The binder in this example covers a largely nonpolar surface on an addiction module antidote protein from Alphaproteobacteria. Helices supply most of that surface, including several leucines, a phenylalanine and a tryptophan, while loops and a few charged side chains complete it. The binder is a nanobody, which reaches the site with its three variable loops (CDR1, CDR2 and CDR3) and part of its framework.

Target sequence: MQSSELIHQLTDQPLVRDLSVEAAQAVLALRYCILCRRGERDPMPELERRWGNILAARRYRLVVEAIGHMWPEPFAVAPPCCPRVSFDEALLAAIVGAASRRDRVHFDWLTAEMLGSDAREMLFVALENFIRARAPRRV

Starting nanobody: QVQLQESGGGLVQPGGSLRLSCAASGSVLGISIEGWYRQAPGKQRELVAAIIAGELTNYADSVKGRFTISRDNAKNTVYLQMNSLKPEDTAVYYCTALRYRARNPYWGQGTQVTVSS

Backbone model:
């Protein structure tokens, strides 16, 4: 088997259905935001519906903007209907998970190759703010 | 540079268990995919299991339900728990690690697993 085929096998496996609910929602929301950007449409109504919460939707949009400004290359997403995650989407799922656990060490492990320390801090805070806003509140 | 060191291979009877370990050292930040491949003599190297970002797992069909990949983030060590071993599992097992968007993974030197009566 050629080296490129071995790498493809290694990278081409996770299903969206195998993600946690929180991670899957974040991945699918990113696909939607990119689709909206291409079509010059406002993603906010669907983001609000997705989490039932305008604050969470706003904070998620800040996460998307942070990634778009700071990531060294365009963040690669799969087509909206694709049952598999891309590699970048799997990374998003993992950093959402790390931020949910407040696991900064694992977040740094995952992102240090792509982001300098200031950028990592900004993204981690943005993720924590989104996750905090997403969590149910009993008011 | 990343160095990968496998351990835990050996001779085991059919139905037995082994746990392989792959300790990573060196410049380990930025590794985002880790996995195990195996190669039997005269055969192509094949994927056994992968773990993406320390969390998402994938398995070859031939090992699903019998093998489990896991990671200890604090030790930068990846494990392959192999249960219900069959003679067909006999191979050299290689651990691998891939940096974000890299084209060339790091490979360990391999550890022999032999399943024989």
């Amino acid at each position: 088997m050629q080296s490129s085929e071995l790498i493809h096998q290694l990278t081409d496996q996770p299903l969206v259905r195998d993600l946690s609910v929180e991670a899957a929602q974040a991945v699918l929301a990113l696909r939607y935001c990119i689709l909206c950007r291409r079509g010059e449409r406002d993603p906010m109504p669907e983001l609000e519906r997705r989490w039932g919460n305008i604050l969470a939707a706003r904070r998620y949009r800040l996460v998307v903007e942070a990634i778009g400004h700071m990531w060294p290359e365009p963040f690669a997403v799969a087509p909206p209907c694709c049952p598999r995650v891309s590699f970048d989407e799997a990374l998003l799922a993992a950093i959402v998970g790390a931020a949910s656990r407040r696991d900064r060490v694992h977040f740094d492990w995952l992102t240090a190759e792509m982001l300098g320390s200031d950028a990592r801090e900004m993204l981690f805070v943005a993720l924590e703010n989104f996750i905090r806003a997403r969590a149910p509140r009993r008011v | 540079q990343v160095q990968l060191q496998e351990s835990g291979g050996g001779l085991v009877q059919p139905g037995g268990s082994l746990r392989l370990s792959c300790a990573a050292s060196g410049s380990v930040l930025g590794i985002s995919i880790e996995g195990w491949y195996r190669q039997a003599p005269g055969k192509q190297r094949e994927l056994v299991a992968a773990i993406i970002a320390g969390e998402l797992t994938n398995y070859a069909d031939s090992v699903k339900g019998r093998f489990t990949i896991s990671r200890d983030n604090a030790k930068n060590t990846v494990y392959l728990q192999m249960n219900s071993l069959k003679p067909e599992d006999t191979a050299v097992y290689y651990c691998t690690a891939l940096r974000y968007r890299a084209r060339n993974p790091y490979w360990g030197q391999g550890t022999q697993v032999t399943v024989s009566s």

Residues are numbered sequentially along each chain, not by an antibody convention. Every structure and every verdict on binding comes from computation, not measurement. Each variant makes one change to the template, the best design so far, which is initially the starting nanobody.

The first variant changes glycine 30 to aspartate in CDR1, where the glycine shares a backbone-to-backbone hydrogen bond with the target's Trp109. One would expect this variant to bind far more weakly than the template, so it is set aside. The model yields no reliable pose. Glycine allows backbone shapes that other residues resist, and the loop may need that freedom.

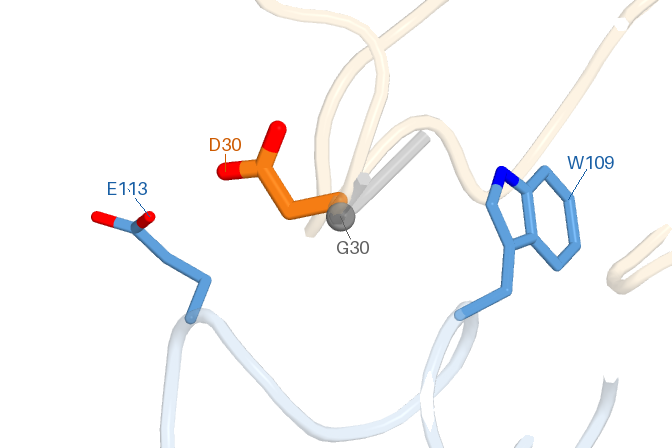
Glycine 30 (gray) to aspartate (orange), with the target's Trp109 and Glu113 in blue. These views use one predicted model apiece and draw its polar contacts as dashes; the discussion ignores those that don't recur across predictions.

In CDR3, Leu98 rests against the target's Leu10. With leucine 98 changed to phenylalanine, the binder is predicted to hold the target less firmly, and leucine stays. No dependable arrangement of the complex emerges, but a rigid ring may fit poorly where a branched side chain meets the helix.

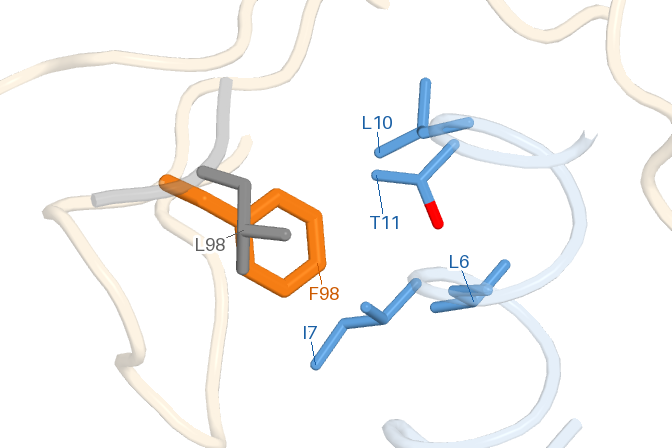
Leucine 98 to phenylalanine, beside the target's Leu6, Ile7, Leu10 and Thr11.

The binder's Tyr100, also in CDR3, hydrogen bonds to the target's Trp71 and Asp88 and lies against both, as well as Phe87, Leu91 and Met114. Changing tyrosine 100 to arginine should make binding less avid, so the template stands. The variant cannot be placed with confidence. Arginine offers hydrogen bonds too, but probably replaces an aromatic ring poorly among so many nonpolar neighbors.

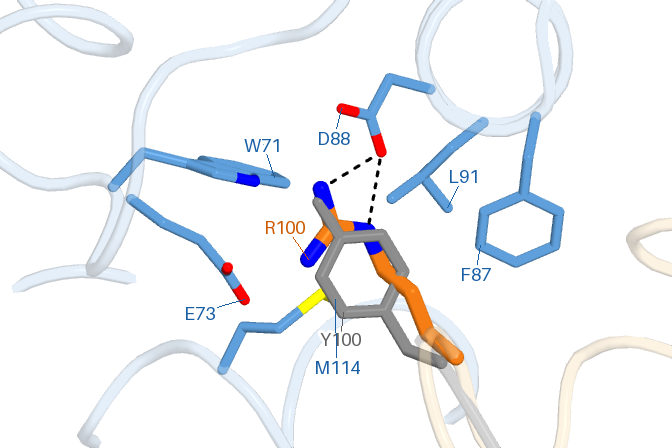
Tyrosine 100 to arginine, with the target's Trp71, Phe87, Asp88, Leu91 and Met114.

Isoleucine 52 to tryptophan enlarges a CDR2 residue that touches the target's Phe87. The predicted outcome is about even, and the template keeps isoleucine. Tryptophan reaches the target's Ala90 as well as Phe87, which suggests that there is room here but little reward for filling it.

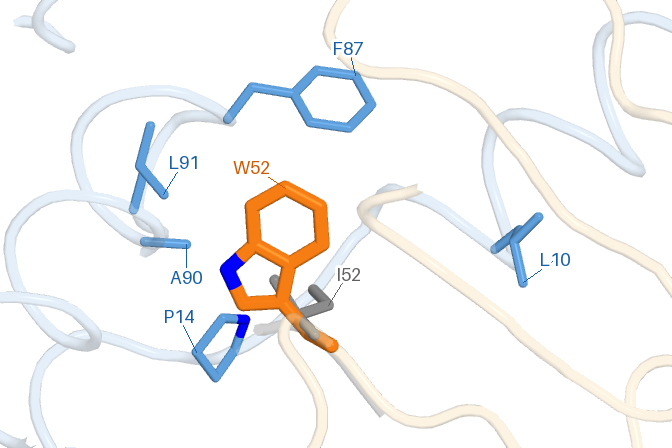
Isoleucine 52 to tryptophan, near the target's Phe87, Ala90 and Leu91.

Proline 105 to methionine alters a CDR3 residue that contacts the target's Ile7. The computed result for engagement is an improvement, and this variant becomes the template. Methionine spans the target's Leu6, Ile7 and Leu10, and its flexible, nonpolar chain plausibly covers that helix face better. Other CDR3 contacts shift too. The binder's Tyr100 gives up its hydrogen bonds to Trp71 and Asp88 and its packing against Asp88, but meets the target's Thr11. Both it and the binder's Arg101 gain backbone hydrogen bonds with the target's Glu113, which may contribute.

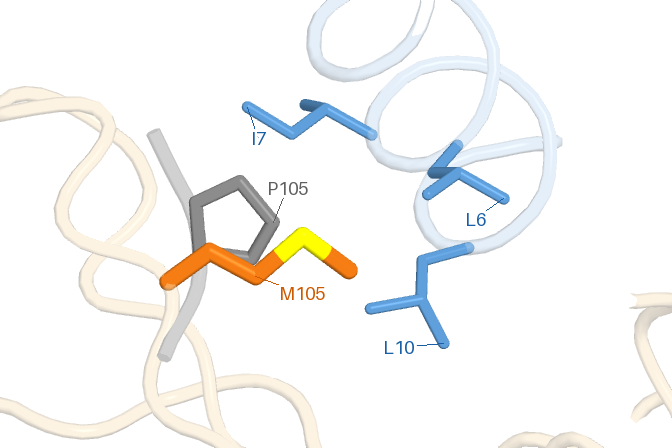
Proline 105 to methionine, beside the target's Leu6, Ile7 and Leu10.

At the base of CDR3, Thr96 touches the target's Leu10. Changing threonine 96 to valine swaps a hydroxyl for a methyl group. One would expect weaker binding than with the template, so threonine remains. Valine still touches Leu10, and the contacts do not explain the loss. The hydroxyl may help to support the binder's own structure.

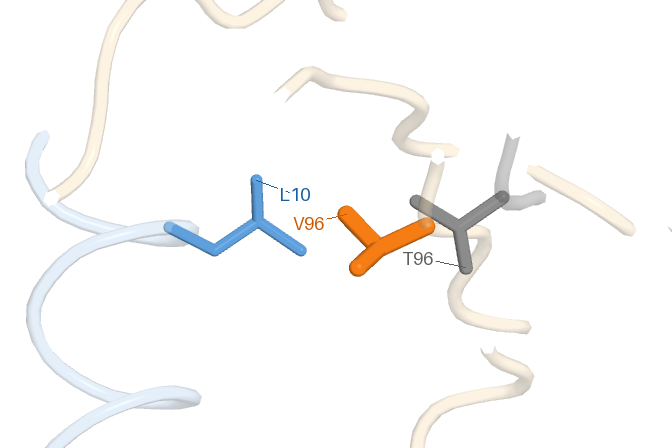
Threonine 96 to valine, next to the target's Leu10.

In CDR2, Asn58 only grazes the target's Gln9 and Asp12. With asparagine 58 changed to leucine, the modelled binder holds the target less firmly, and the change is dropped. Leucine finds the target's Pro14, but the binder's Thr96 loses contact with Leu10. A nonpolar group may suit this polar spot poorly and draw the binder slightly out of position.

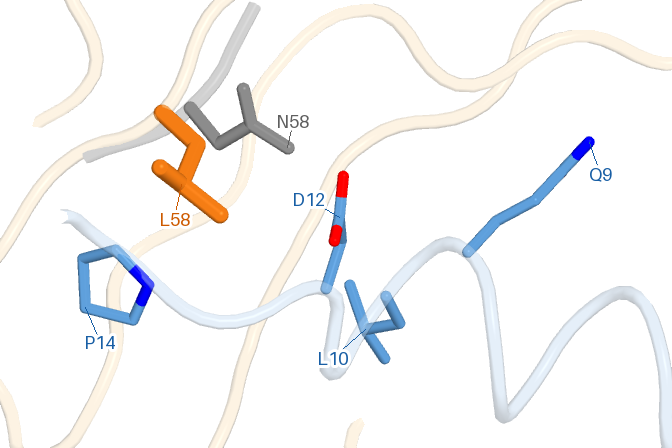
Asparagine 58 to leucine, with the target's Gln9, Leu10, Asp12 and Pro14.

In the current template, Tyr100 lies against the target's Thr11 and Phe87 and has a backbone hydrogen bond with Glu113. With tyrosine 100 changed to aspartate, the nanobody should bind far less avidly, so tyrosine is retained. No trustworthy pose results. As with arginine, the likely cost is trading a ring for a charge, and the target's nearby Glu113 may also repel aspartate.

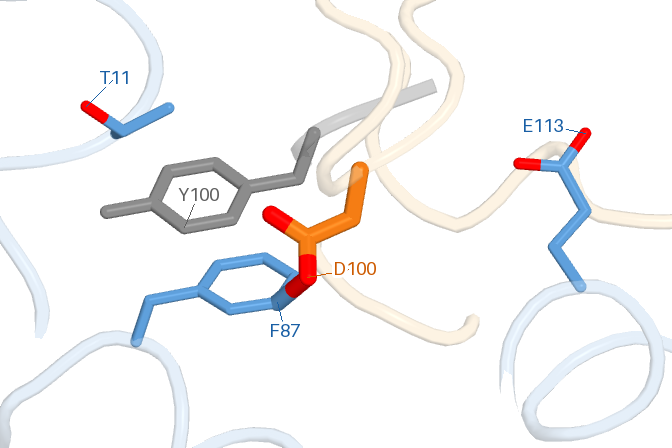
Tyrosine 100 to aspartate, near the target's Thr11, Phe87 and Glu113.

Threonine 96 to phenylalanine revisits the CDR3 position that meets the target's Leu10. Against the template, the predicted outcome is a large loss, and the variant is discarded. Its position on the target is uncertain, though crowding by the ring is a reasonable explanation. Taken with the valine result, this suggests a need for a side chain that is both small and polar.

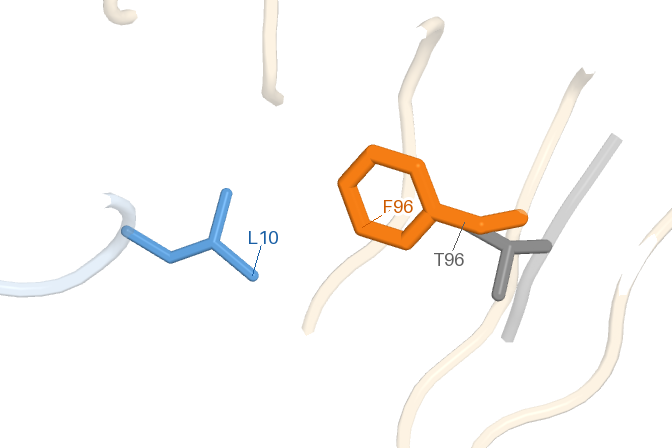
Threonine 96 to phenylalanine, next to the target's Leu10.

Valine 28 to isoleucine adds one carbon to a CDR1 residue that just brushes the target's Trp109. Computed engagement shows essentially no change, so valine stays. Isoleucine does settle against Trp109, but the added contact is apparently too modest to matter.

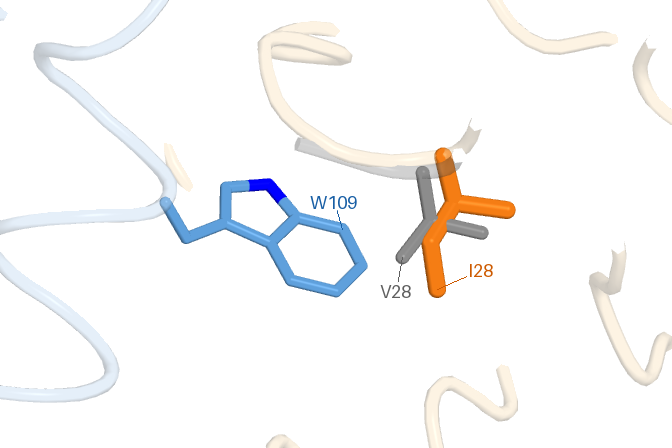
Valine 28 to isoleucine, beside the target's Trp109.

Asparagine 58 to tryptophan puts an aromatic group where CDR2 lightly meets the target's Gln9 and Asp12. One would expect this variant to bind less tightly, and the template is unchanged. Tryptophan lies against the target's Leu10, and the binder's Leu47, Ile52 and Tyr100 gain contacts with Leu6, Pro14 and Ile7, respectively. However, the binder's Ile33 parts from Thr11, its Thr96 parts from Leu10, and its Tyr37 loses a hydrogen bond to the backbone of Leu6. As with leucine, the new contacts seem to displace more useful ones.

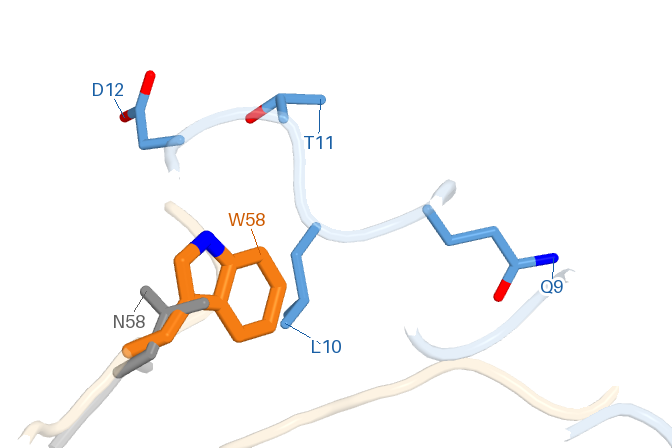
Asparagine 58 to tryptophan, with the target's Gln9, Leu10, Thr11 and Asp12.

The template's Ile31, in CDR1, has a backbone hydrogen bond with the target's Trp109. With isoleucine 31 changed to valine, the binder is predicted to hold the target more firmly, and this variant becomes the template. Valine itself scarcely reaches Trp109. The binder's Ser32, however, switches from the target's Phe87 to Trp109, and its Ile52 gains contact with Thr11. The benefit is probably indirect, with a smaller side chain letting the loop settle differently.

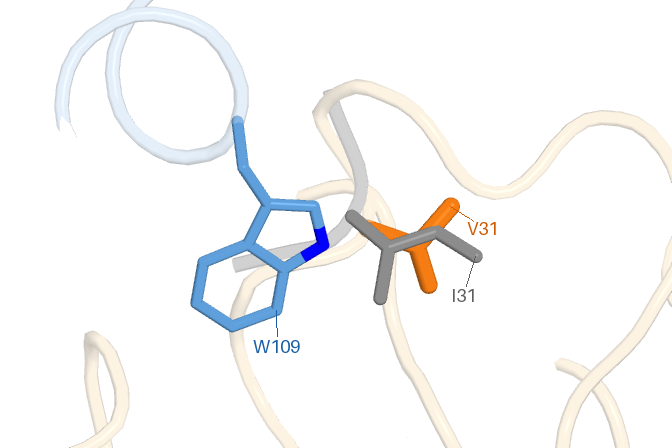
Isoleucine 31 to valine, beside the target's Trp109.

In CDR2, Ala50 makes only glancing contact with the target's Leu10. With alanine 50 changed to methionine, the nanobody should bind far less avidly than the template, so alanine is kept. The model finds no convincing placement. A light contact need not imply spare room, and methionine may collide with the helix or with neighboring binder residues.

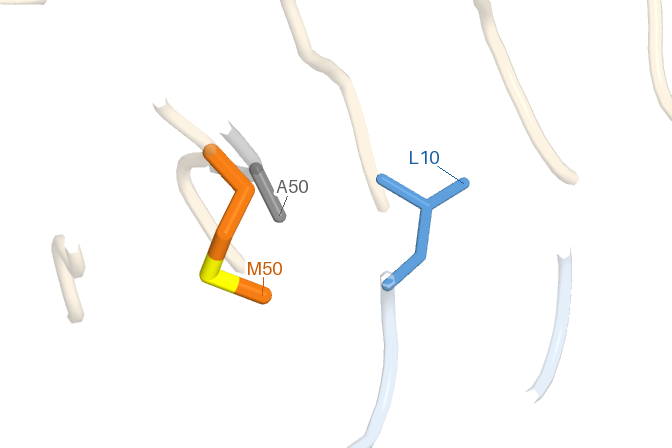
Alanine 50 to methionine, near the target's Leu10.

Arginine 99 to histidine replaces a CDR3 residue that lies against the target's Glu113. The predicted outcome is a heavy loss, and arginine stays. Without a reliable pose the cause is uncertain, but histidine is shorter and mostly uncharged, and so is probably a poorer partner for glutamate.

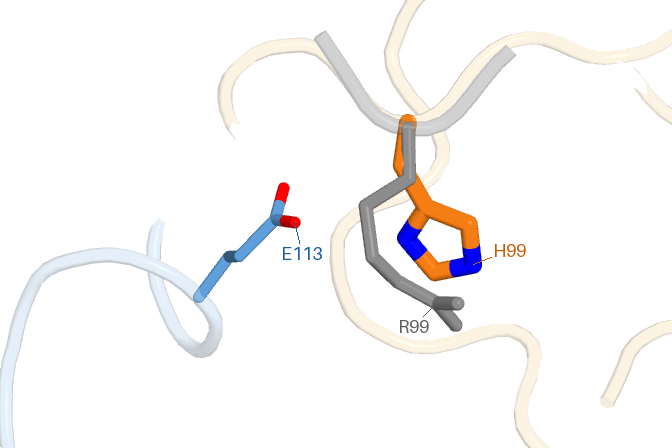
Arginine 99 to histidine, next to the target's Glu113.

Isoleucine 33 to valine trims a CDR1 residue that touches the target's Leu10, Thr11 and Phe87. Computed engagement falls sharply, and the template keeps isoleucine. Valine retains Leu10 and Phe87 but loses Thr11, while the target's Trp109 loses its backbone hydrogen bond with the binder's Val28 and its packing with Ser32 and Glu34. New polar links from the binder's Ala53, Arg99 and Tyr100 to the target's His106, Glu113 and Trp71, respectively, do not appear to compensate. The full length of isoleucine may keep CDR1 seated.

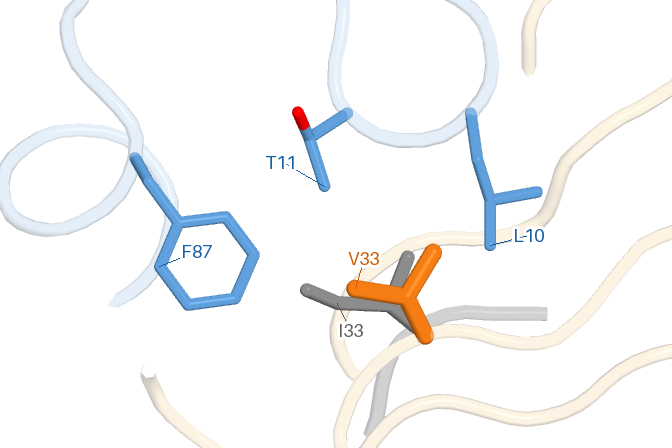
Isoleucine 33 to valine, with the target's Leu10, Thr11 and Phe87.

The best design overall carries two changes, proline 105 to methionine and isoleucine 31 to valine. It is predicted to bind far better than the starting nanobody, although confidence in its modelled interface is only moderate.

Final nanobody: QVQLQESGGGLVQPGGSLRLSCAASGSVLGVSIEGWYRQAPGKQRELVAAIIAGELTNYADSVKGRFTISRDNAKNTVYLQMNSLKPEDTAVYYCTALRYRARNMYWGQGTQVTVSS

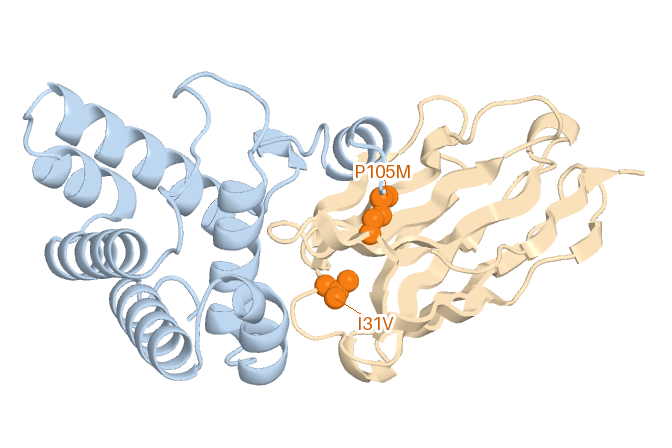
The final complex, with the target in pale blue, the binder in pale orange, and the binder's Val31 and Met105 side chains as orange spheres.

For this target, the predictions favor closely fitted nonpolar cover over the helix bearing Leu6, Ile7, Leu10 and Thr11. The binder supplies it with isoleucine at 33, leucine at 98 and methionine at 105, alongside the untested framework residues Tyr37 and Trp107. At the target's Trp109, they favor a CDR1 with glycine at 30 and valine at 31. In CDR3, they favor an aromatic tyrosine at 100 against the target's Phe87, and a long, positive arginine at 99 beside its Glu113. Modelled salt bridges also join the binder's Glu55 to the target's Arg101, and the binder's Arg101 to the target's Glu73, though no variant tests them.

Extra bulk brings no predicted benefit at binder positions 28 and 52. The changes the predictions advise against are large side chains at 50 and 96, nonpolar replacements for Asn58 and Thr96, phenylalanine at 98, aspartate at 30, a charge at 100, and shorter residues at 33 and 99.